Reshaping a minibinder for a bacterial TetR/AcrR family regulator

The starting design is a 69-residue minibinder that rests three helices against a largely helical site on a bacterial TetR/AcrR family transcriptional regulator.

Starting binder: DDDDDFLTREEFNAFMDLLVRVARTGKGNEDEYRYLERNYRRAEYFFRFFPFFYAFMRFQMRRVRRLFR

Target: MSATRPDSQQPATSATQRRSPDPTRRNAATRRAILDAALDLIVASGFEMLTVEAIARRAGVGKQTIYRWWPSKGAVLLEAFLEHRVEERTETPLLGPLNRGDFAADVRRVLRGTVRAFANTSWEAPYRALTIAIQEDPQLGAEARERLIRPSLDDVRAWLATAQEHGDVRADIDLDVAVELLVGPVFHRWLLRTGPLSDEYADAVTDAVVHALHT

Co-folded model of the target and the binder:
Amino acid sequence: MSATRPDSQQPATSATQRRSPDPTRRNAATRRAILDAALDLIVASGFEMLTVEAIARRAGVGKQTIYRWWPSKGAVLLEAFLEHRVEERTETPLLGPLNRGDFAADVRRVLRGTVRAFANTSWEAPYRALTIAIQEDPQLGAEARERLIRPSLDDVRAWLATAQEHGDVRADIDLDVAVELLVGPVFHRWLLRTGPLSDEYADAVTDAVVHALHT
Amino acid sequence: DDDDDFLTREEFNAFMDLLVRVARTGKGNEDEYRYLERNYRRAEYFFRFFPFFYAFMRFQMRRVRRLFR
């Protein structure tokens, strides 16, 4: 079930030729209930307290229903993040300065939102849970890297490449390093709890990163 | 420079807290729903290149929208 539902019509029984939607739609609703339950439990109690049994109970399903689709609670959590990412990621046109020659303001806006979300207990808890899950399970980590993390870093890289074409980012920098300079400081502070996640911190990082990157 | 044509810190925190509460509890009123819809697109710009928060926001907003159809 990809996000676009690109089902091609196939020679099927005449009773279901439009689609096979009834079992798939019940499965989609059940799947959604499981993902909702996992996220709600993580926000409430964190990853360590999460169990497939608790997810099943909250979602109103048996454990076997979950295990049919996912081998672990970590896999359920990863799927919650993948469920809606691809199909609507960049639908909104950029308002404001991301492409108006005010690179510093664009960086500031992004980093401010990031620190605000990391500072919010309910918003950071699922992120922390996924981070724990992928450290504990290298196979899940590899899947998360390929399906979620790498595509997102590629998007940041493409944005920086556009800024480079416009002269806002110097031509002689390794863009993979530039991506890490942009996303790394907030993640480091959040992960290791080394200080407050404030707008002032975000602005200081912005100033340092822009200085390092500008032509 | 100060870029206040999006959300202030207080507006953004209020948006984040309200979204999670309404999505999780299934309980919200029309004024709260209108607040979430008015500010969803503005909040989105802060998360464009941060996949976890973007996905989380969209996930929870879809739950809220199902409540208010």
């Amino acid at each position: 079930m990809s996000a676009t539902r690109p089902d091609s019509q196939q020679p099927a029984t005449s009773a279901t030729q439009r689609r096979s939607p009834d079992p798939t739609r019940r499965n989609a609703a059940t799947r959604r209930a499981i993902l909702d339950a996992a996220l709600d439990l993580i926000v409430a109690s964190g990853f360590e307290m999460l169990t497939v049994e608790a997810i099943a109970r909250r979602a109103g399903v048996g454990k076997q229903t979950i295990y049919r689709w996912w081998p672990s609670k970590g896999a359920v959590l990863l799927e919650a993040f993948l469920e809606h990412r691809v199909e609507e990621r960049t639908e909104t046109p950029l308002l404001g300065p991301l492409n108006r020659g005010d690179f510093a303001a664009d960086v500031r806006r992004v980093l401010r939102g990031t620190v605000r979300a990391f500072a919010n207990t309910s918003w950071e808890a699922p992120y922390r849970a996924l981070t724990i899950a992928i450290q504990e399970d290298p196979q899940l980590g590899a899947e998360a890297r390929e399906r979620l993390i790498r595509p997102s870093l590629d998007d940041v890289r493409a944005w920086l490449a556009t800024a480079q074409e416009h002269g806002d980012v110097r031509a002689d920098i390794d863009l993979d390093v530039a991506v890490e300079l942009l996303v790394g400081p907030v993640f480091h502070r959040w992960l290791l709890r080394t200080g407050p996640l404030s707008d002032e911190y975000a602005d200081a990082v912005t100033d340092a990163v822009v200085h390092a990157l500008h032509t | 420079d100060d870029d206040d044509d999006f959300l202030t810190r207080e507006e953004f925190n209020a948006f984040m807290d309200l979204l999670v509460r309404v999505a999780r509890t299934g309980k919200g009123n029309e004024d709260e729903y209108r607040y979430l819809e008015r500010n969803y697109r503005r909040a989105e710009y802060f998360f464009r290149f941060f996949p976890f928060f973007y996905a989380f926001m969209r996930f929870q907003m879809r739950r809220v929208r199902r409540l208010f159809r």

Binder helix 1 lies along target R116 and W123, while helix 2 and the following loop reach target G113 and V156. Helix 3 meets target F81, W123 and Y127, then the acidic D36 and D40. All structures and outcomes here are computed, not measured. Each mutant is built from and compared with the reference, the best design so far.

Do F53->L, F56->I and F59->L weaken or strengthen the binder's grip? They are predicted to weaken it greatly, so the reference stays. In helix 3, position 53 loses target A117 and Y127, position 56 trades target V43 for F81, and position 59 retains only target L39. The smaller side chains probably leave this surface underfilled.

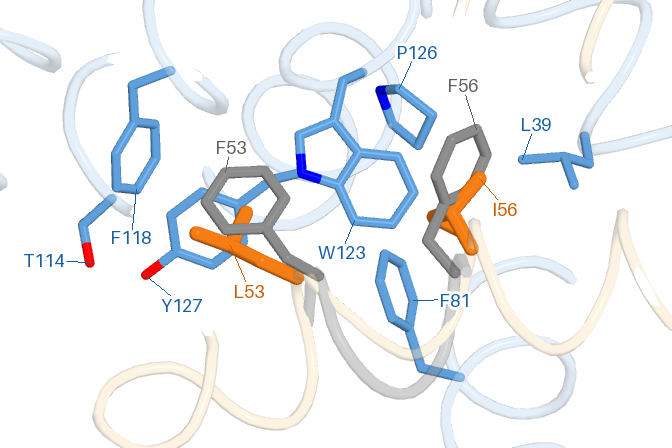
F53->L and F56->I near target F118, W123 and Y127, with old side chains gray, new ones orange and target residues blue. Only one of the repeated predictions is pictured each time, with dashes for its possible hydrogen bonds; the text follows the consensus of the predictions, so the two can differ.

Assume Y45->L, F49->L and F52->V are introduced. Is binding predicted to drop? No, it is predicted to rise, and this mutant becomes the reference. Position 45 shifts from target L94 to P97. Loop residue 49 keeps target V156 and exchanges D155 and W159 for V110, while V52 still meets target F81 and Y127. Less bulk may help this stretch settle, though no replacement can be credited alone.

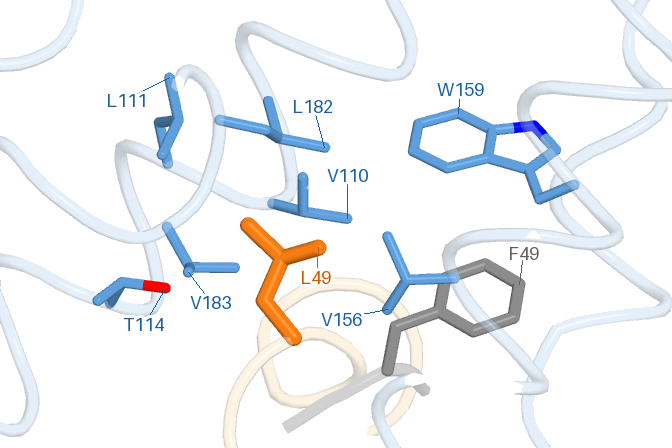
F49->L near target V110, V156 and W159.

D4->P, R48->K and F53->D: keep or toss? Toss; predicted binding is far worse. Aspartate 53 abandons target A117, F118, W123 and Y127, a hydrophobic patch likely to resist a buried charge. K48 swaps target L94 and L95 for a hydrogen bond to the E91 backbone. Position 4 has no lasting contact either way.

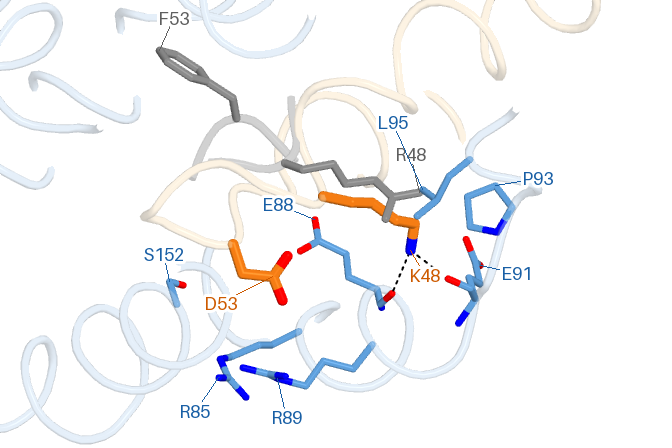
F53->D and R48->K near target E91 and L95, with the old binder overlaid on the new pose.

Would Y54->R, A55->N and F59->Y disrupt binding? No, modelled binding looks undisturbed, and the reference stays. Y59 hydrogen-bonds to target D36, and N55 to the backbone of target F81, while position 54 remains peripheral. Packing lost elsewhere, against target Y127 and L148, may offset the new bonds.

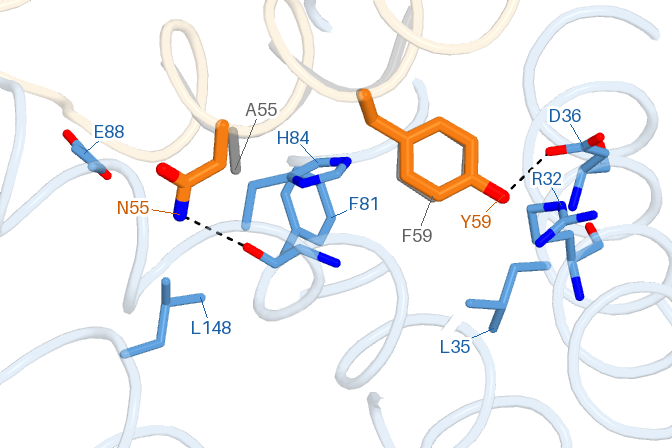
F59->Y and A55->N near target D36 and F81.

Do F12->L, R24->T and R62->D loosen or tighten the grip? Neither; the predicted grip is essentially unchanged, and they are not retained. In helix 1, L12 loses target G113 but keeps R116, and T24 still meets target D40. Position 62 gives up its salt bridge to target E87, suggesting that this pairing is dispensable.

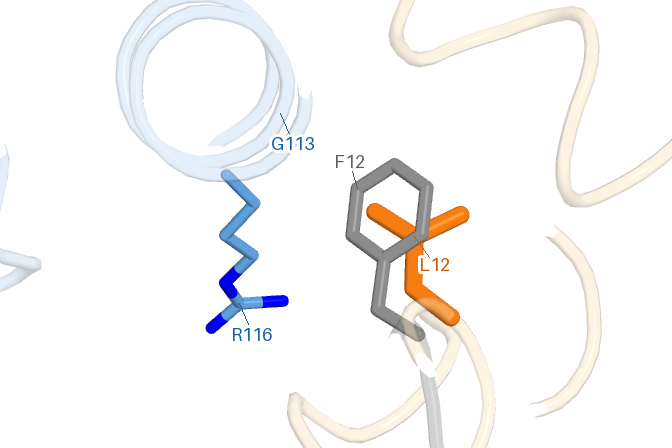
F12->L near target G113 and R116.

Suppose D3->E, R24->K and R63->N are made. Does predicted binding drop? Yes, so the reference stands. Position 3 loses its salt bridge to target R109, K24 lets go of target D40, and neutral N63 cannot replace arginine's salt bridges to target D36 and D40. Poorer charge pairing is a plausible cause.

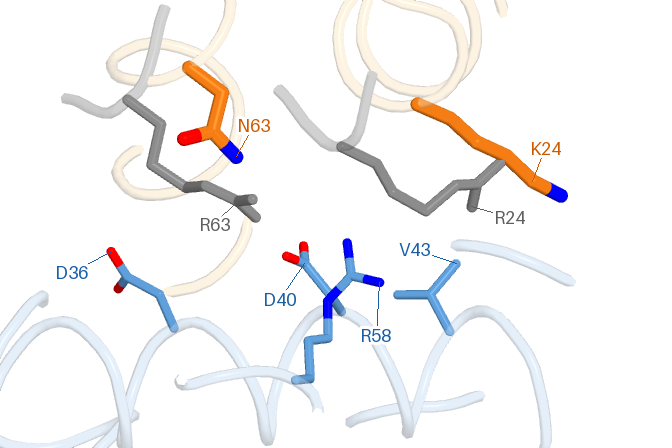
R63->N and R24->K near target D36, D40 and V43.

R24->Y, R48->V and R58->T: keep or toss? Toss; computed binding worsens. Position 24 moves from target D40 to A44, and T58 keeps target H84 but loses a salt bridge to E91. V48 preserves contact with target L94 and L95. Removing arginines beside acidic residues may be the cost.

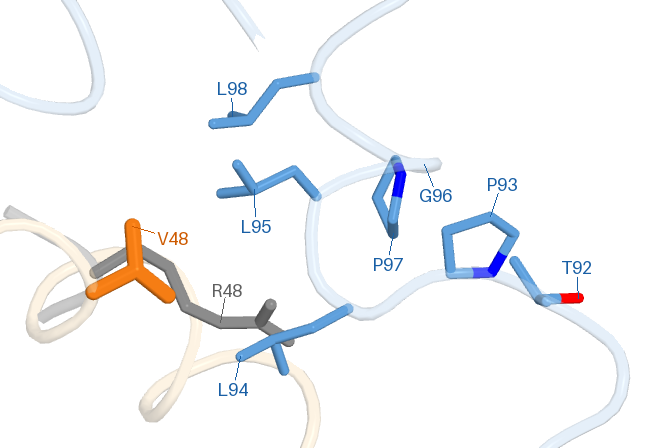
R48->V near target L94 and L95.

Would R9->D, M57->A and F59->Y disrupt binding? No, they are predicted to enhance it, giving a new reference. In helix 1, D9 turns a like-charge encounter with target R116 into a salt bridge, although the reverse happens at target D199. A57 still touches target W123, and Y59 hydrogen-bonds to target D36. Since Y59 also appears in an earlier neutral mutant, its bonds alone may not explain the gain.

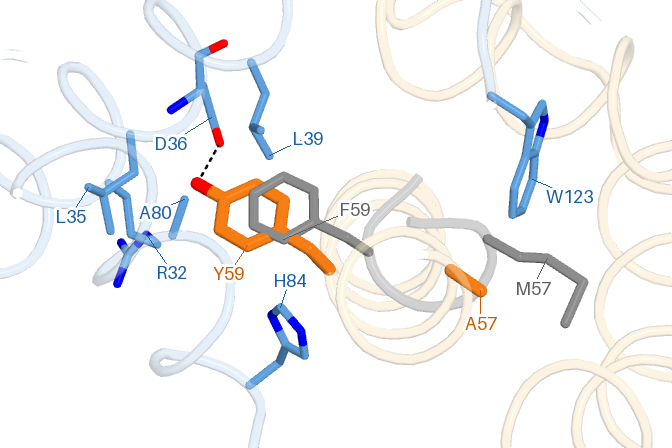
F59->Y and M57->A near target D36, L39 and W123.

Do D5->G, F12->L and V20->A weaken or strengthen the hold? They weaken the modelled hold and are dropped. G5 only grazes target P97, L12 loses target R116, and A20 scarcely reaches target S122 and W123. The bridge from binder D9 to target R116 also disappears. Helix 1 and its preceding loop seem to lose too much support at once.

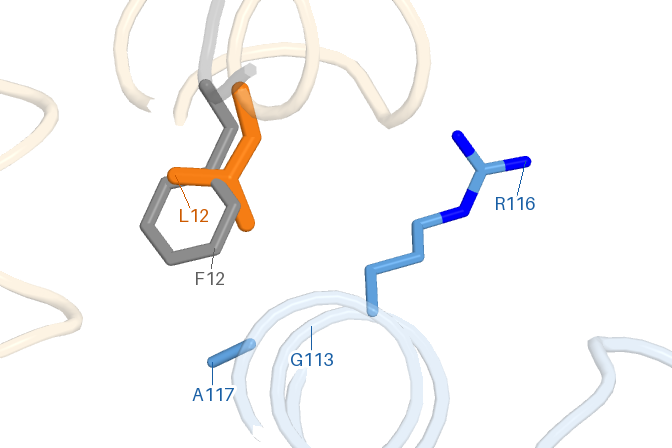
F12->L near target G113, R116 and A117.

Assume D9->E, F50->S and A55->N are introduced. Is binding expected to fall? No, it is predicted to stay level, and the reference is unchanged. E9 loses the bridge to target R116, and loop residue S50 leaves target T114 and S152. N55 adds a hydrogen bond to the backbone of target F81, which may compensate.

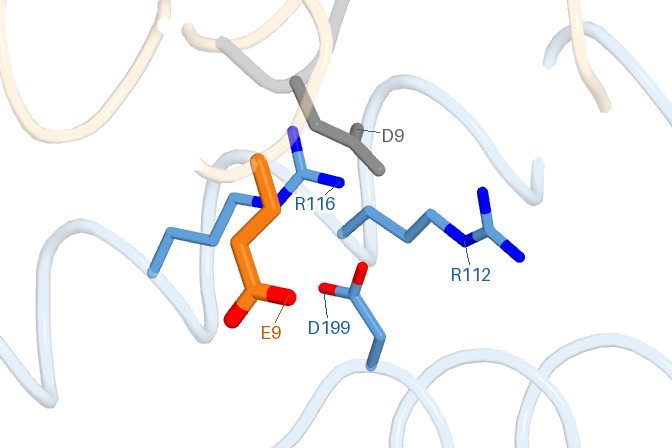
D9->E near target R112, R116 and D199.

D9->E, V20->R and L49->F: keep or toss? Toss; predicted binding falls sharply. E9 merely brushes target R116, R20 exchanges target W123 for V43, and F49 loses target L94 and a backbone hydrogen bond to S152. Because the previous mutant tolerates E9, suspicion falls more on the charge at 20 or the ring at 49.

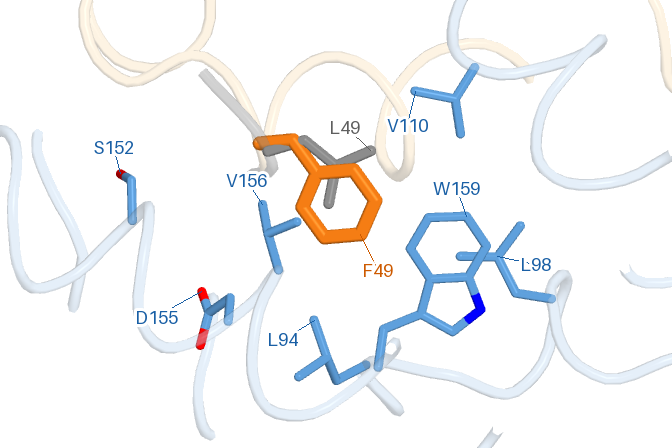
L49->F near target L94, V110 and S152.

Would E44->L, F46->H and R62->A disrupt binding? No, computed binding improves, and this mutant becomes the reference. In helix 2, L44 removes a negative charge near target E91, and H46 touches target V110 and G113 more lightly than phenylalanine does. A62 keeps target H84. Meanwhile, binder D4 pairs with target R109, and binder F6 gains target D106 and V110. Reduced repulsion and a better-seated opening loop may both contribute.

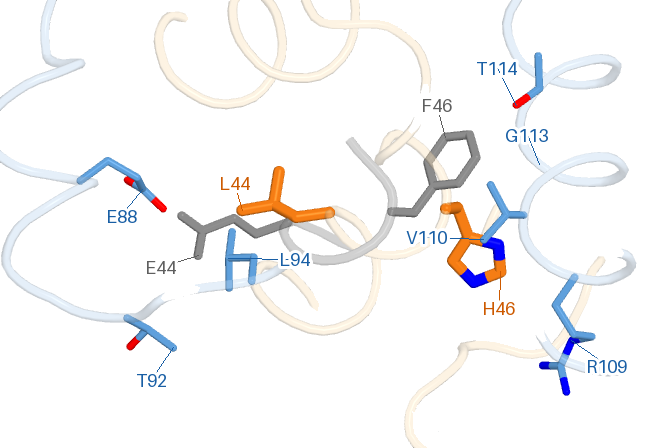
F46->H and E44->L near target E88, V110 and G113.

Do V20->I, L44->E and H46->F weaken or strengthen the grip? They are predicted to weaken it, so the reference holds. I20 keeps valine's partners, but E44 brings a like charge near target E88. F46 sits against target R109 and G113, while binder D4 and F6 lose their recent gains. This partial reversal suggests that L44, H46 or both are useful.

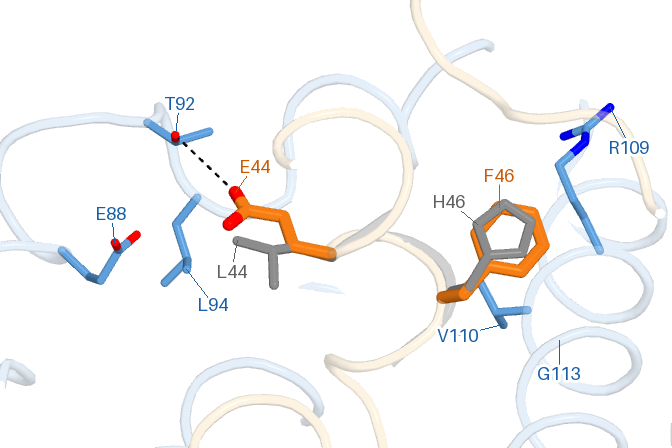
H46->F and L44->E near target E88, R109 and G113.

Suppose D9->E, L19->I and F50->I are made. Is binding predicted to drop? Yes, steeply, and they are discarded. In the reference, D9 pairs with target R112 and R116, L19 meets target W123, and F50 nestles among target F118, Y127, V183 and F187. Isoleucine's branching near the backbone might fit poorly, but the mutant cannot be placed reliably, so contacts cannot settle the cause.

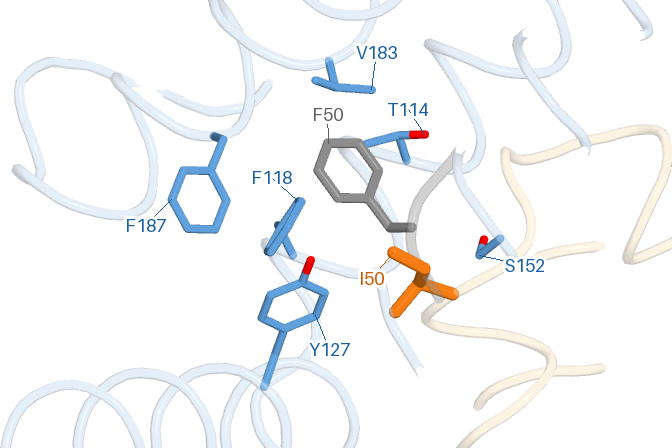
F50->I near target F118, Y127 and F187, with the mutant overlaid on the earlier pose.

L45->F, P51->F and Y54->I: keep or toss? Toss; predicted binding is much worse. In the reference, L45 touches target L98, Y54 meets target E88, and P51 starts helix 3 against target L148, I149 and S152. Replacing compact, rigid proline could disturb that junction, though this mutant yields no trustworthy bound arrangement to check.

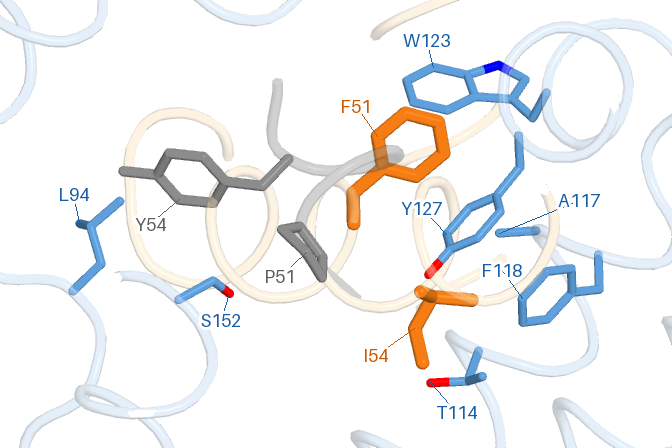
P51->F and Y54->I near target Y127 and S152, with the mutant overlaid on the earlier pose.

The best design overall carries R9->D, E44->L, Y45->L, F46->H, F49->L, F52->V, M57->A, F59->Y and R62->A. Its interface is confidently modelled, and its predicted binding is far better than the start's.

Final binder: DDDDDFLTDEEFNAFMDLLVRVARTGKGNEDEYRYLERNYRRALLHFRLFPVFYAFARYQMARVRRLFR

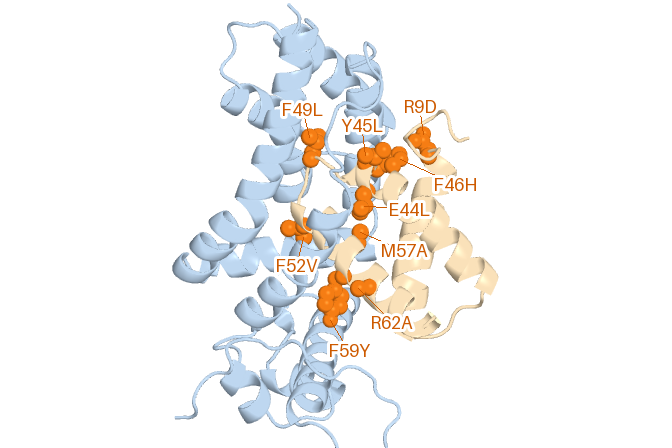
The final complex, with the target pale blue, the binder pale orange and side chains that differ from the start as orange spheres.

The predictions favor a hydrophobic center flanked by matched charges, although grouped replacements leave individual preferences uncertain. Binder F53 and F56 supply aromatic rings around target W123, supported by nonpolar M16, L19 and V20. Aliphatic L45, L49 and V52, with P51, suit the turn into helix 3. At the edges, binder D9 complements target R112 and R116, binder R63 complements target D36 and D40, and binder Y59 combines packing with hydrogen bonding. Uncharged L44 and the smaller H46 are favored together, while 57 and 62 accept alanine. The predictions argue against charge at 20 or 53, an acid at 44, shrinking 53, 56 and 59 together, crowding the turn with new rings, and stripping several acid-facing arginines at once.